# Mutating a nanobody against PulS

The target is the pullulanase secretion protein PulS from Enterobacterales.

Target sequence: MRGLMLLTAVVPLMLVGCQQATTPVTPLTQASQAHQIASLIAGTRYLKNQCAYPGLPADGQIELAAYKAADRRGWQLTSGVAERSEQLYQQLLHDATPQAIQCQEFRQLLQPFITTLPKA

Starting nanobody, numbered sequentially along its chain: QVQLVESGGGLVQPGGSLRLSCAASGFIRRSAIGNWVRQPPGKGLEWVSAIHIIWEMWYYADSVEGRFTIIRDNDKKMVYLQMTSLKTEDTAVYYCARVNKYYNEREYDETWPEGQGTQVTVSS

All structures and outcomes here come from computation, with nothing measured in the laboratory.

## 1. Mutant Y59I

The binder's Tyr59 rests against the target's Pro112 and Phe113. What happens when isoleucine replaces it?

Prediction: Y59I comes out ahead of the starting design and is carried forward. Ile59 keeps Pro112 and trades Phe113 for target Leu109. A compact, branched side chain probably suits this hydrophobic patch better, though contacts also change elsewhere.

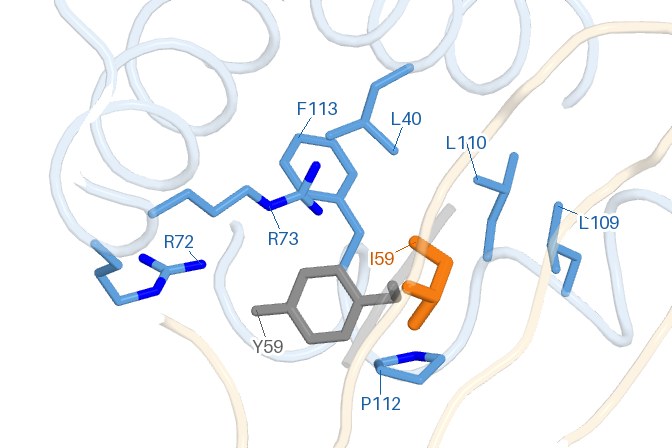
Y59I, with the old side chain gray, the new one orange, and target residues, including Leu109, Pro112 and Phe113, blue. The close-ups each come from a single predicted structure, whose polar contacts are dashed; some don't hold up in repeat predictions, and the text doesn't count them.

## 2. Mutant Y103F

In the best design so far, binder Tyr103 has no steady partner on PulS. Does removing its hydroxyl matter?

Prediction: The mutation is neutral and is not kept. The pose shifts, but Phe103 finds no lasting contact either.

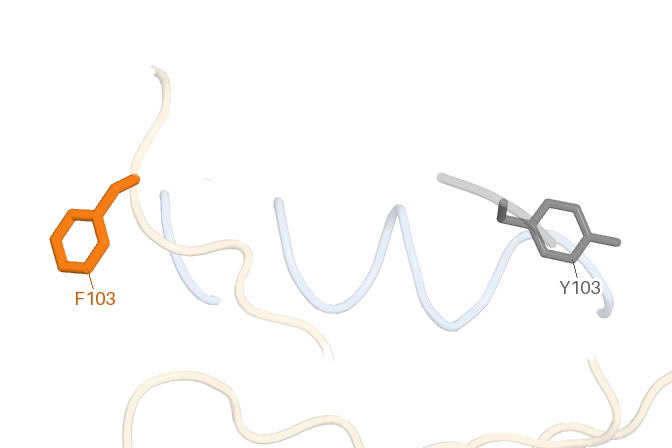
Y103F, with the old binder laid onto the new pose and no target residue near enough to draw.

## 3. Mutant H52Y

The binder's His52 hydrogen-bonds to target Glu105 and lies against Phe106 and Leu109. How does tyrosine fare here?

Prediction: The mutant is far less likely to bind, by the model, so histidine stays. No reliable pose emerges, leaving the new contacts unknown. The longer ring may not fit where histidine reaches Glu105.

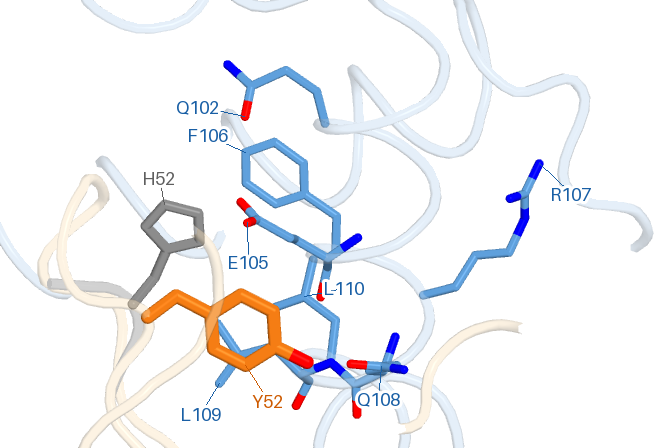
H52Y laid onto the earlier pose, beside target Glu105, Phe106 and Leu109.

## 4. Mutant W55V

Binder Trp55 spans the target's Gln91, Leu92, Asp95 and Phe106, with a backbone hydrogen bond to Ser39. What does valine do in its place?

Prediction: W55V comes out far behind and is dropped. In a shifted pose, Val55 touches target Ser39, Leu88, Leu92 and Phe106, and its backbone bonds to His35. Gln91 and Asp95 are lost, suggesting that valine cannot cover the same surface as the broad indole ring.

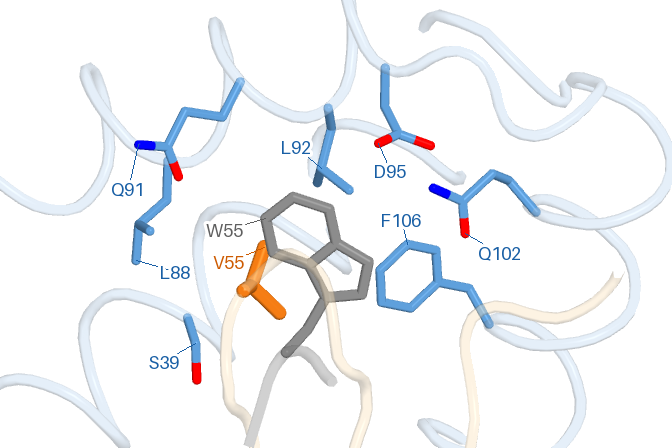
W55V among target Ser39, Leu88, Gln91, Leu92, Asp95 and Phe106.

## 5. Mutant W58A

The binder's Trp58 leans on target Gln36 and makes a backbone hydrogen bond to Arg73. What follows from trimming it to alanine?

Prediction: W58A is more likely to bind, by the model, and joins Y59I. Ala58 retains both contacts. As the pose shifts, binder Met57 reaches target Leu40, while binder Tyr60 hydrogen-bonds to target Gln36 and touches Trp75. Removing the bulky ring may let these neighbours settle closer.

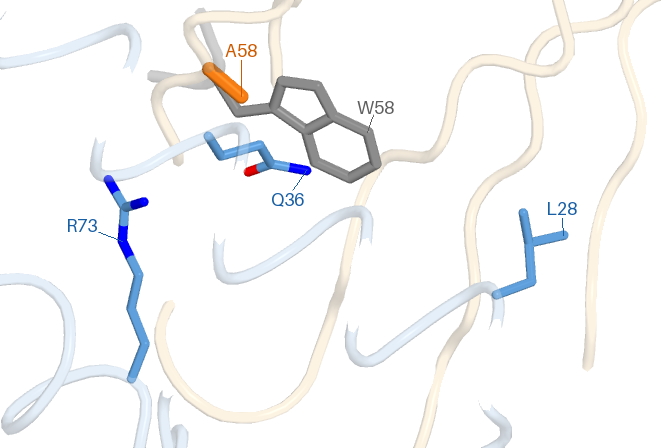
W58A with target Leu28, Gln36 and Arg73.

## 6. Mutant Y103F with Ala58

With W58A in place, binder Tyr103 still lacks a stable contact. How does phenylalanine compare in this setting?

Prediction: It comes out level, and tyrosine stays. Phe103 now lies against target Gln108, but this contact apparently adds little.

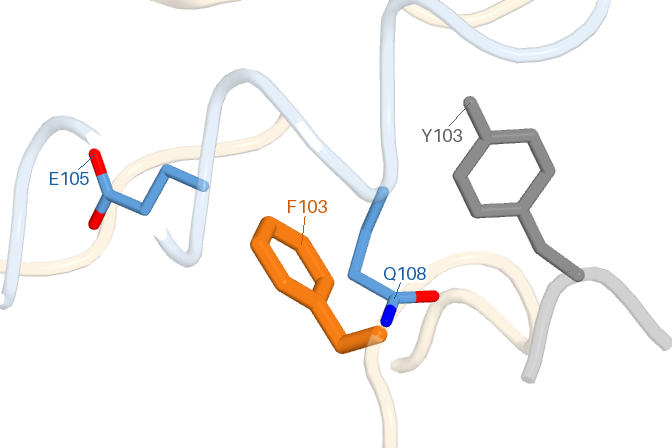
Y103F near target Glu105 and Gln108, with the old binder laid onto the new pose.

## 7. Mutant R30N

The binder's Arg30 makes no consistent contact with PulS. What is the effect of a shorter, uncharged asparagine?

Prediction: R30N is neutral and is set aside. Asn30 has no steady partner either, so the charge here probably matters little to the interface.

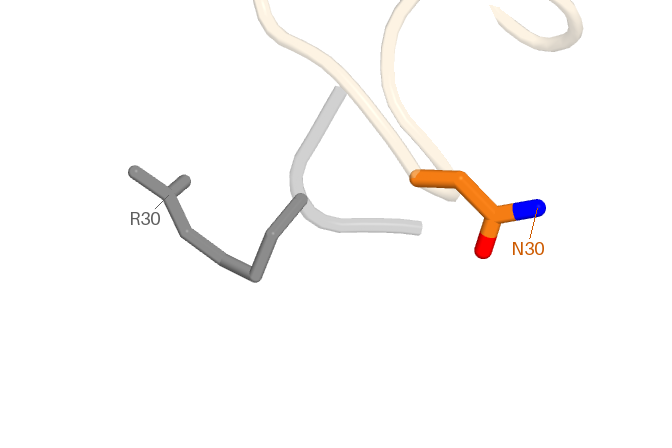
R30N, with the old binder superposed on the new pose and no target residue within drawing range.

## 8. Mutant W55I

Binder Trp55 still contacts target Ser39, Gln91, Leu92, Asp95 and Phe106, and now also hydrogen-bonds to Gln102. What if it becomes isoleucine?

Prediction: The mutation is predicted to be strongly deleterious and is discarded. The pose moves, and Ile55 takes the same partners that valine did, giving up Gln91, Asp95 and Gln102. Hydrophobicity alone seems unable to replace a large, flat ring.

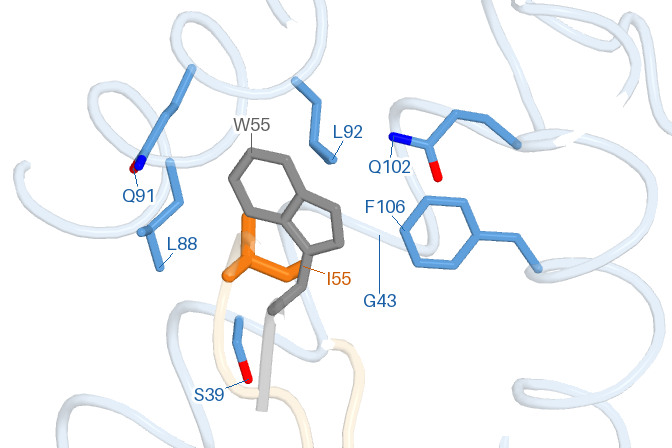
W55I among target Ser39, Leu88, Gln91, Leu92, Gln102 and Phe106.

## 9. Mutant Y103G

Binder Tyr103 remains without a regular target partner. What happens when glycine removes its side chain altogether?

Prediction: The mutant is about as likely to bind, by the model, and is not adopted. Gly103 forms no steady contact, and the ring appears dispensable.

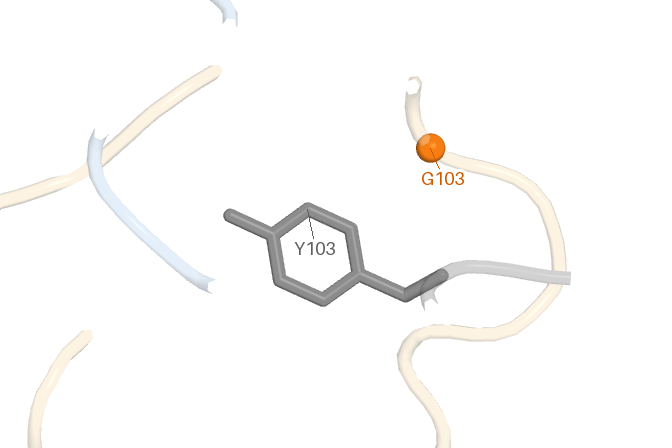
Y103G, with the old binder laid onto the new pose and no target residue close enough to show.

## 10. Mutant Y103I

How does a branched aliphatic side chain compare with the binder's unengaged Tyr103?

Prediction: Y103I comes out even with the best design so far, which stands. Ile103 also has no lasting hold on PulS, which likely explains the indifference.

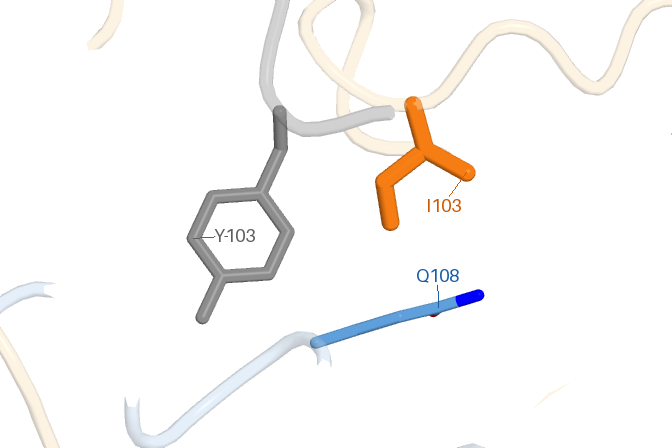
Y103I near target Gln108, with the old binder superposed on the new pose.

## 11. Mutant N104H

The binder's Asn104 has no persistent contact with the target. What does histidine do here?

Prediction: N104H is neutral and is left out. His104 only grazes target Gln108, which binder Tyr102 now touches too. As in mutant 6, reaching this glutamine seems to bring little.

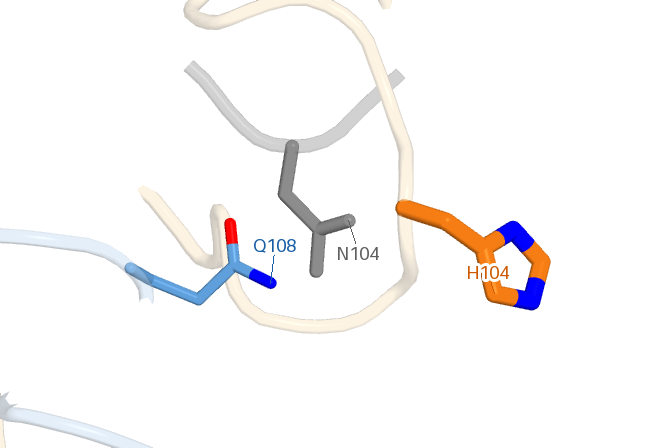
N104H beside target Gln108, with the old binder laid onto the new pose.

## 12. Mutant A50I

Binder Ala50 just brushes the target's Leu109. What comes of enlarging it to isoleucine?

Prediction: The two designs come out level, so alanine remains. Ile50 sits more fully against Leu109, and the contacts do not explain why this brings no gain.

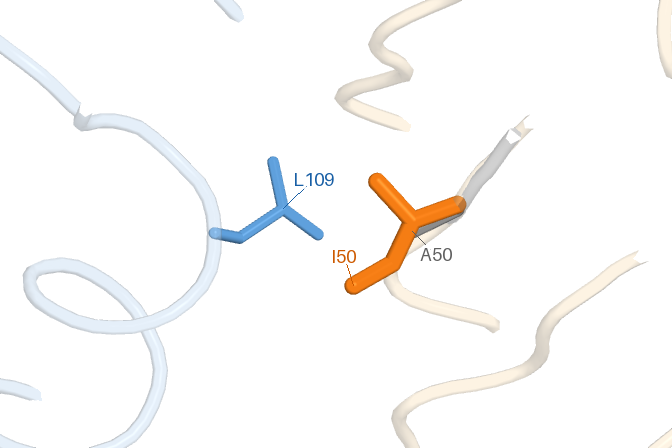
A50I beside target Leu109.

## 13. Mutant S31A

The binder's Ser31 makes glancing contact with target Glu105. Does losing its hydroxyl make a difference?

Prediction: S31A is predicted to be neutral and is not retained. Ala31 has no steady partner, and binder Ile33 also loses touch with Glu105, suggesting that both contacts are peripheral.

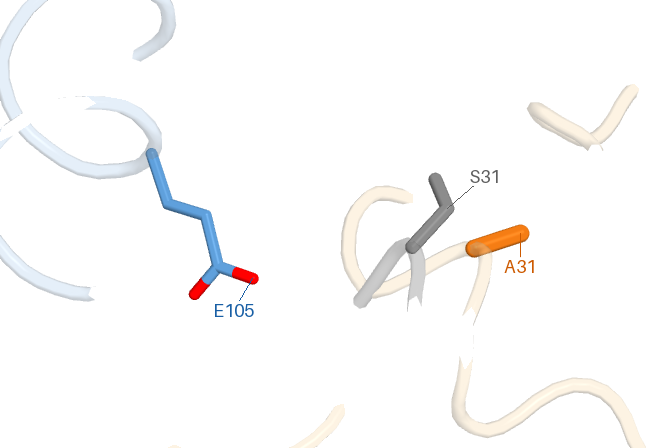
S31A beside target Glu105.

## 14. Mutant M57L

Binder Met57 nestles among the target's Ser39, Leu40, Phe106, Leu109 and Leu110. How does leucine fare in this largely hydrophobic site?

Prediction: M57L is predicted to be beneficial and is carried forward. Leu57 keeps these partners except Leu40. Binder Glu56 gains a salt bridge to target Arg84, and binder Ile70 a backbone hydrogen bond to target Ser32. Leucine may seat the nanobody in a way that allows these bonds. They apparently outweigh some lost packing at binder Ile33 and His52, and the approach of binder Arg72 to the similarly charged Arg84.

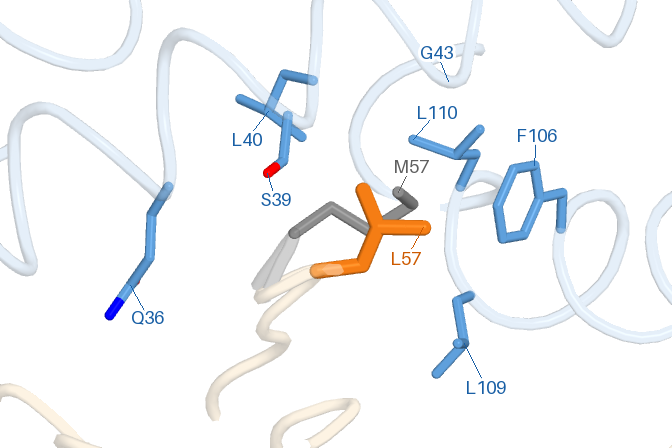
M57L among target Ser39, Leu40, Phe106, Leu109 and Leu110.

## 15. Mutant L57Q

The binder's new Leu57 touches target Ser39, Phe106, Leu109 and Leu110. What happens with polar glutamine?

Prediction: L57Q comes out behind, and leucine stays. Gln57 hydrogen-bonds to the backbone of target Ser39 and reaches Leu40, but loses Leu109. The salt bridge and backbone bond gained with leucine also disappear. The new hydrogen bond probably cannot repay these losses and the cost of placing an amide among nonpolar side chains.

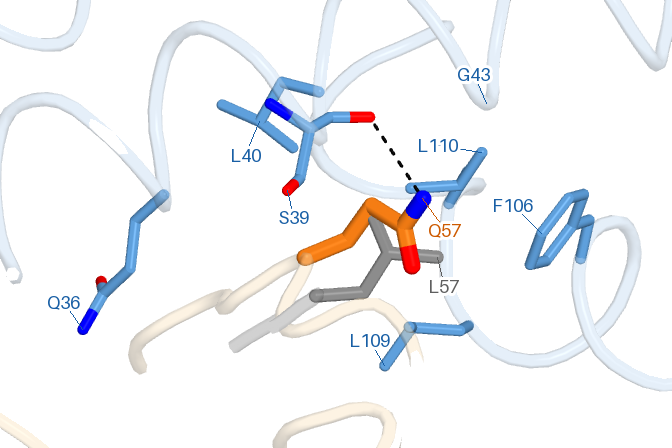
L57Q among target Ser39, Leu40, Phe106, Leu109 and Leu110.

## 16. Mutant W55S

Binder Trp55 lies across target Gln91, Leu92, Asp95 and Phe106, its backbone bonded to Ser39. What is the effect of a small, polar serine?

Prediction: W55S is much less likely to bind, by the model, and is rejected. The pose shifts, leaving Ser55 with only a backbone hydrogen bond to target His35, and the salt bridge to target Arg84 breaks. Losing the ring's packing is the likely cause.

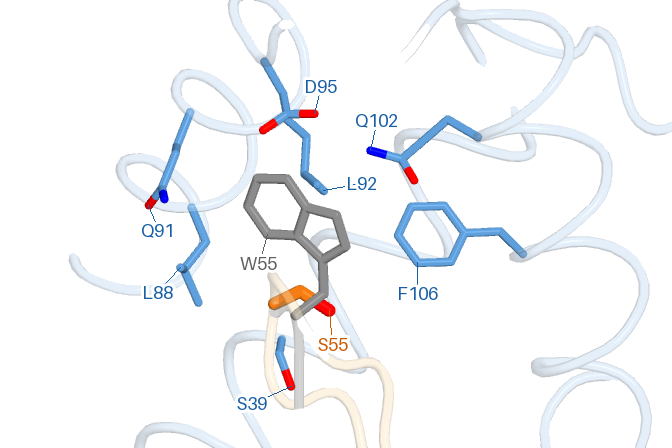
W55S among target Ser39, Gln91, Leu92, Asp95 and Phe106.

## What PulS wants from a binder

The best design overall combines Y59I, W58A and M57L, and comes out far ahead of the start in the prediction.

Final sequence: QVQLVESGGGLVQPGGSLRLSCAASGFIRRSAIGNWVRQPPGKGLEWVSAIHIIWELAIYADSVEGRFTIIRDNDKKMVYLQMTSLKTEDTAVYYCARVNKYYNEREYDETWPEGQGTQVTVSS

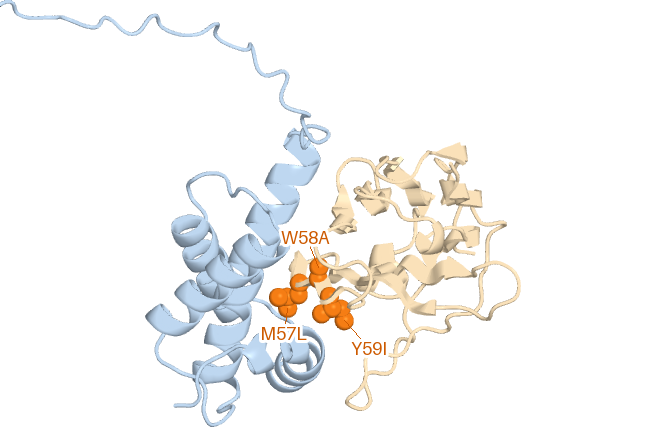
The final complex, with PulS pale blue, the nanobody pale orange, and the side chains changed by M57L, W58A and Y59I as orange spheres.

The predictions favor an interface built around binder positions 52 to 60. Position 55 prefers tryptophan, spread across target Gln91, Leu92, Asp95 and Phe106, and position 52 prefers histidine, bonded to target Glu105. Leucine at 57 and isoleucine at 59 suit the hydrophobic surface of target Phe106, Leu109, Leu110 and Pro112. A small residue at 58 appears to help binder Tyr60 reach target Gln36 and Trp75. Binder Glu56 and Glu65 form modelled salt bridges to target Arg84 and Arg73, respectively, though no mutant tests them directly.

The predictions disfavor small or aliphatic replacements at 55, tyrosine at 52 and polar glutamine at 57. They are indifferent to the mutations tried at binder positions 30, 31, 50, 103 and 104, even those that add a contact.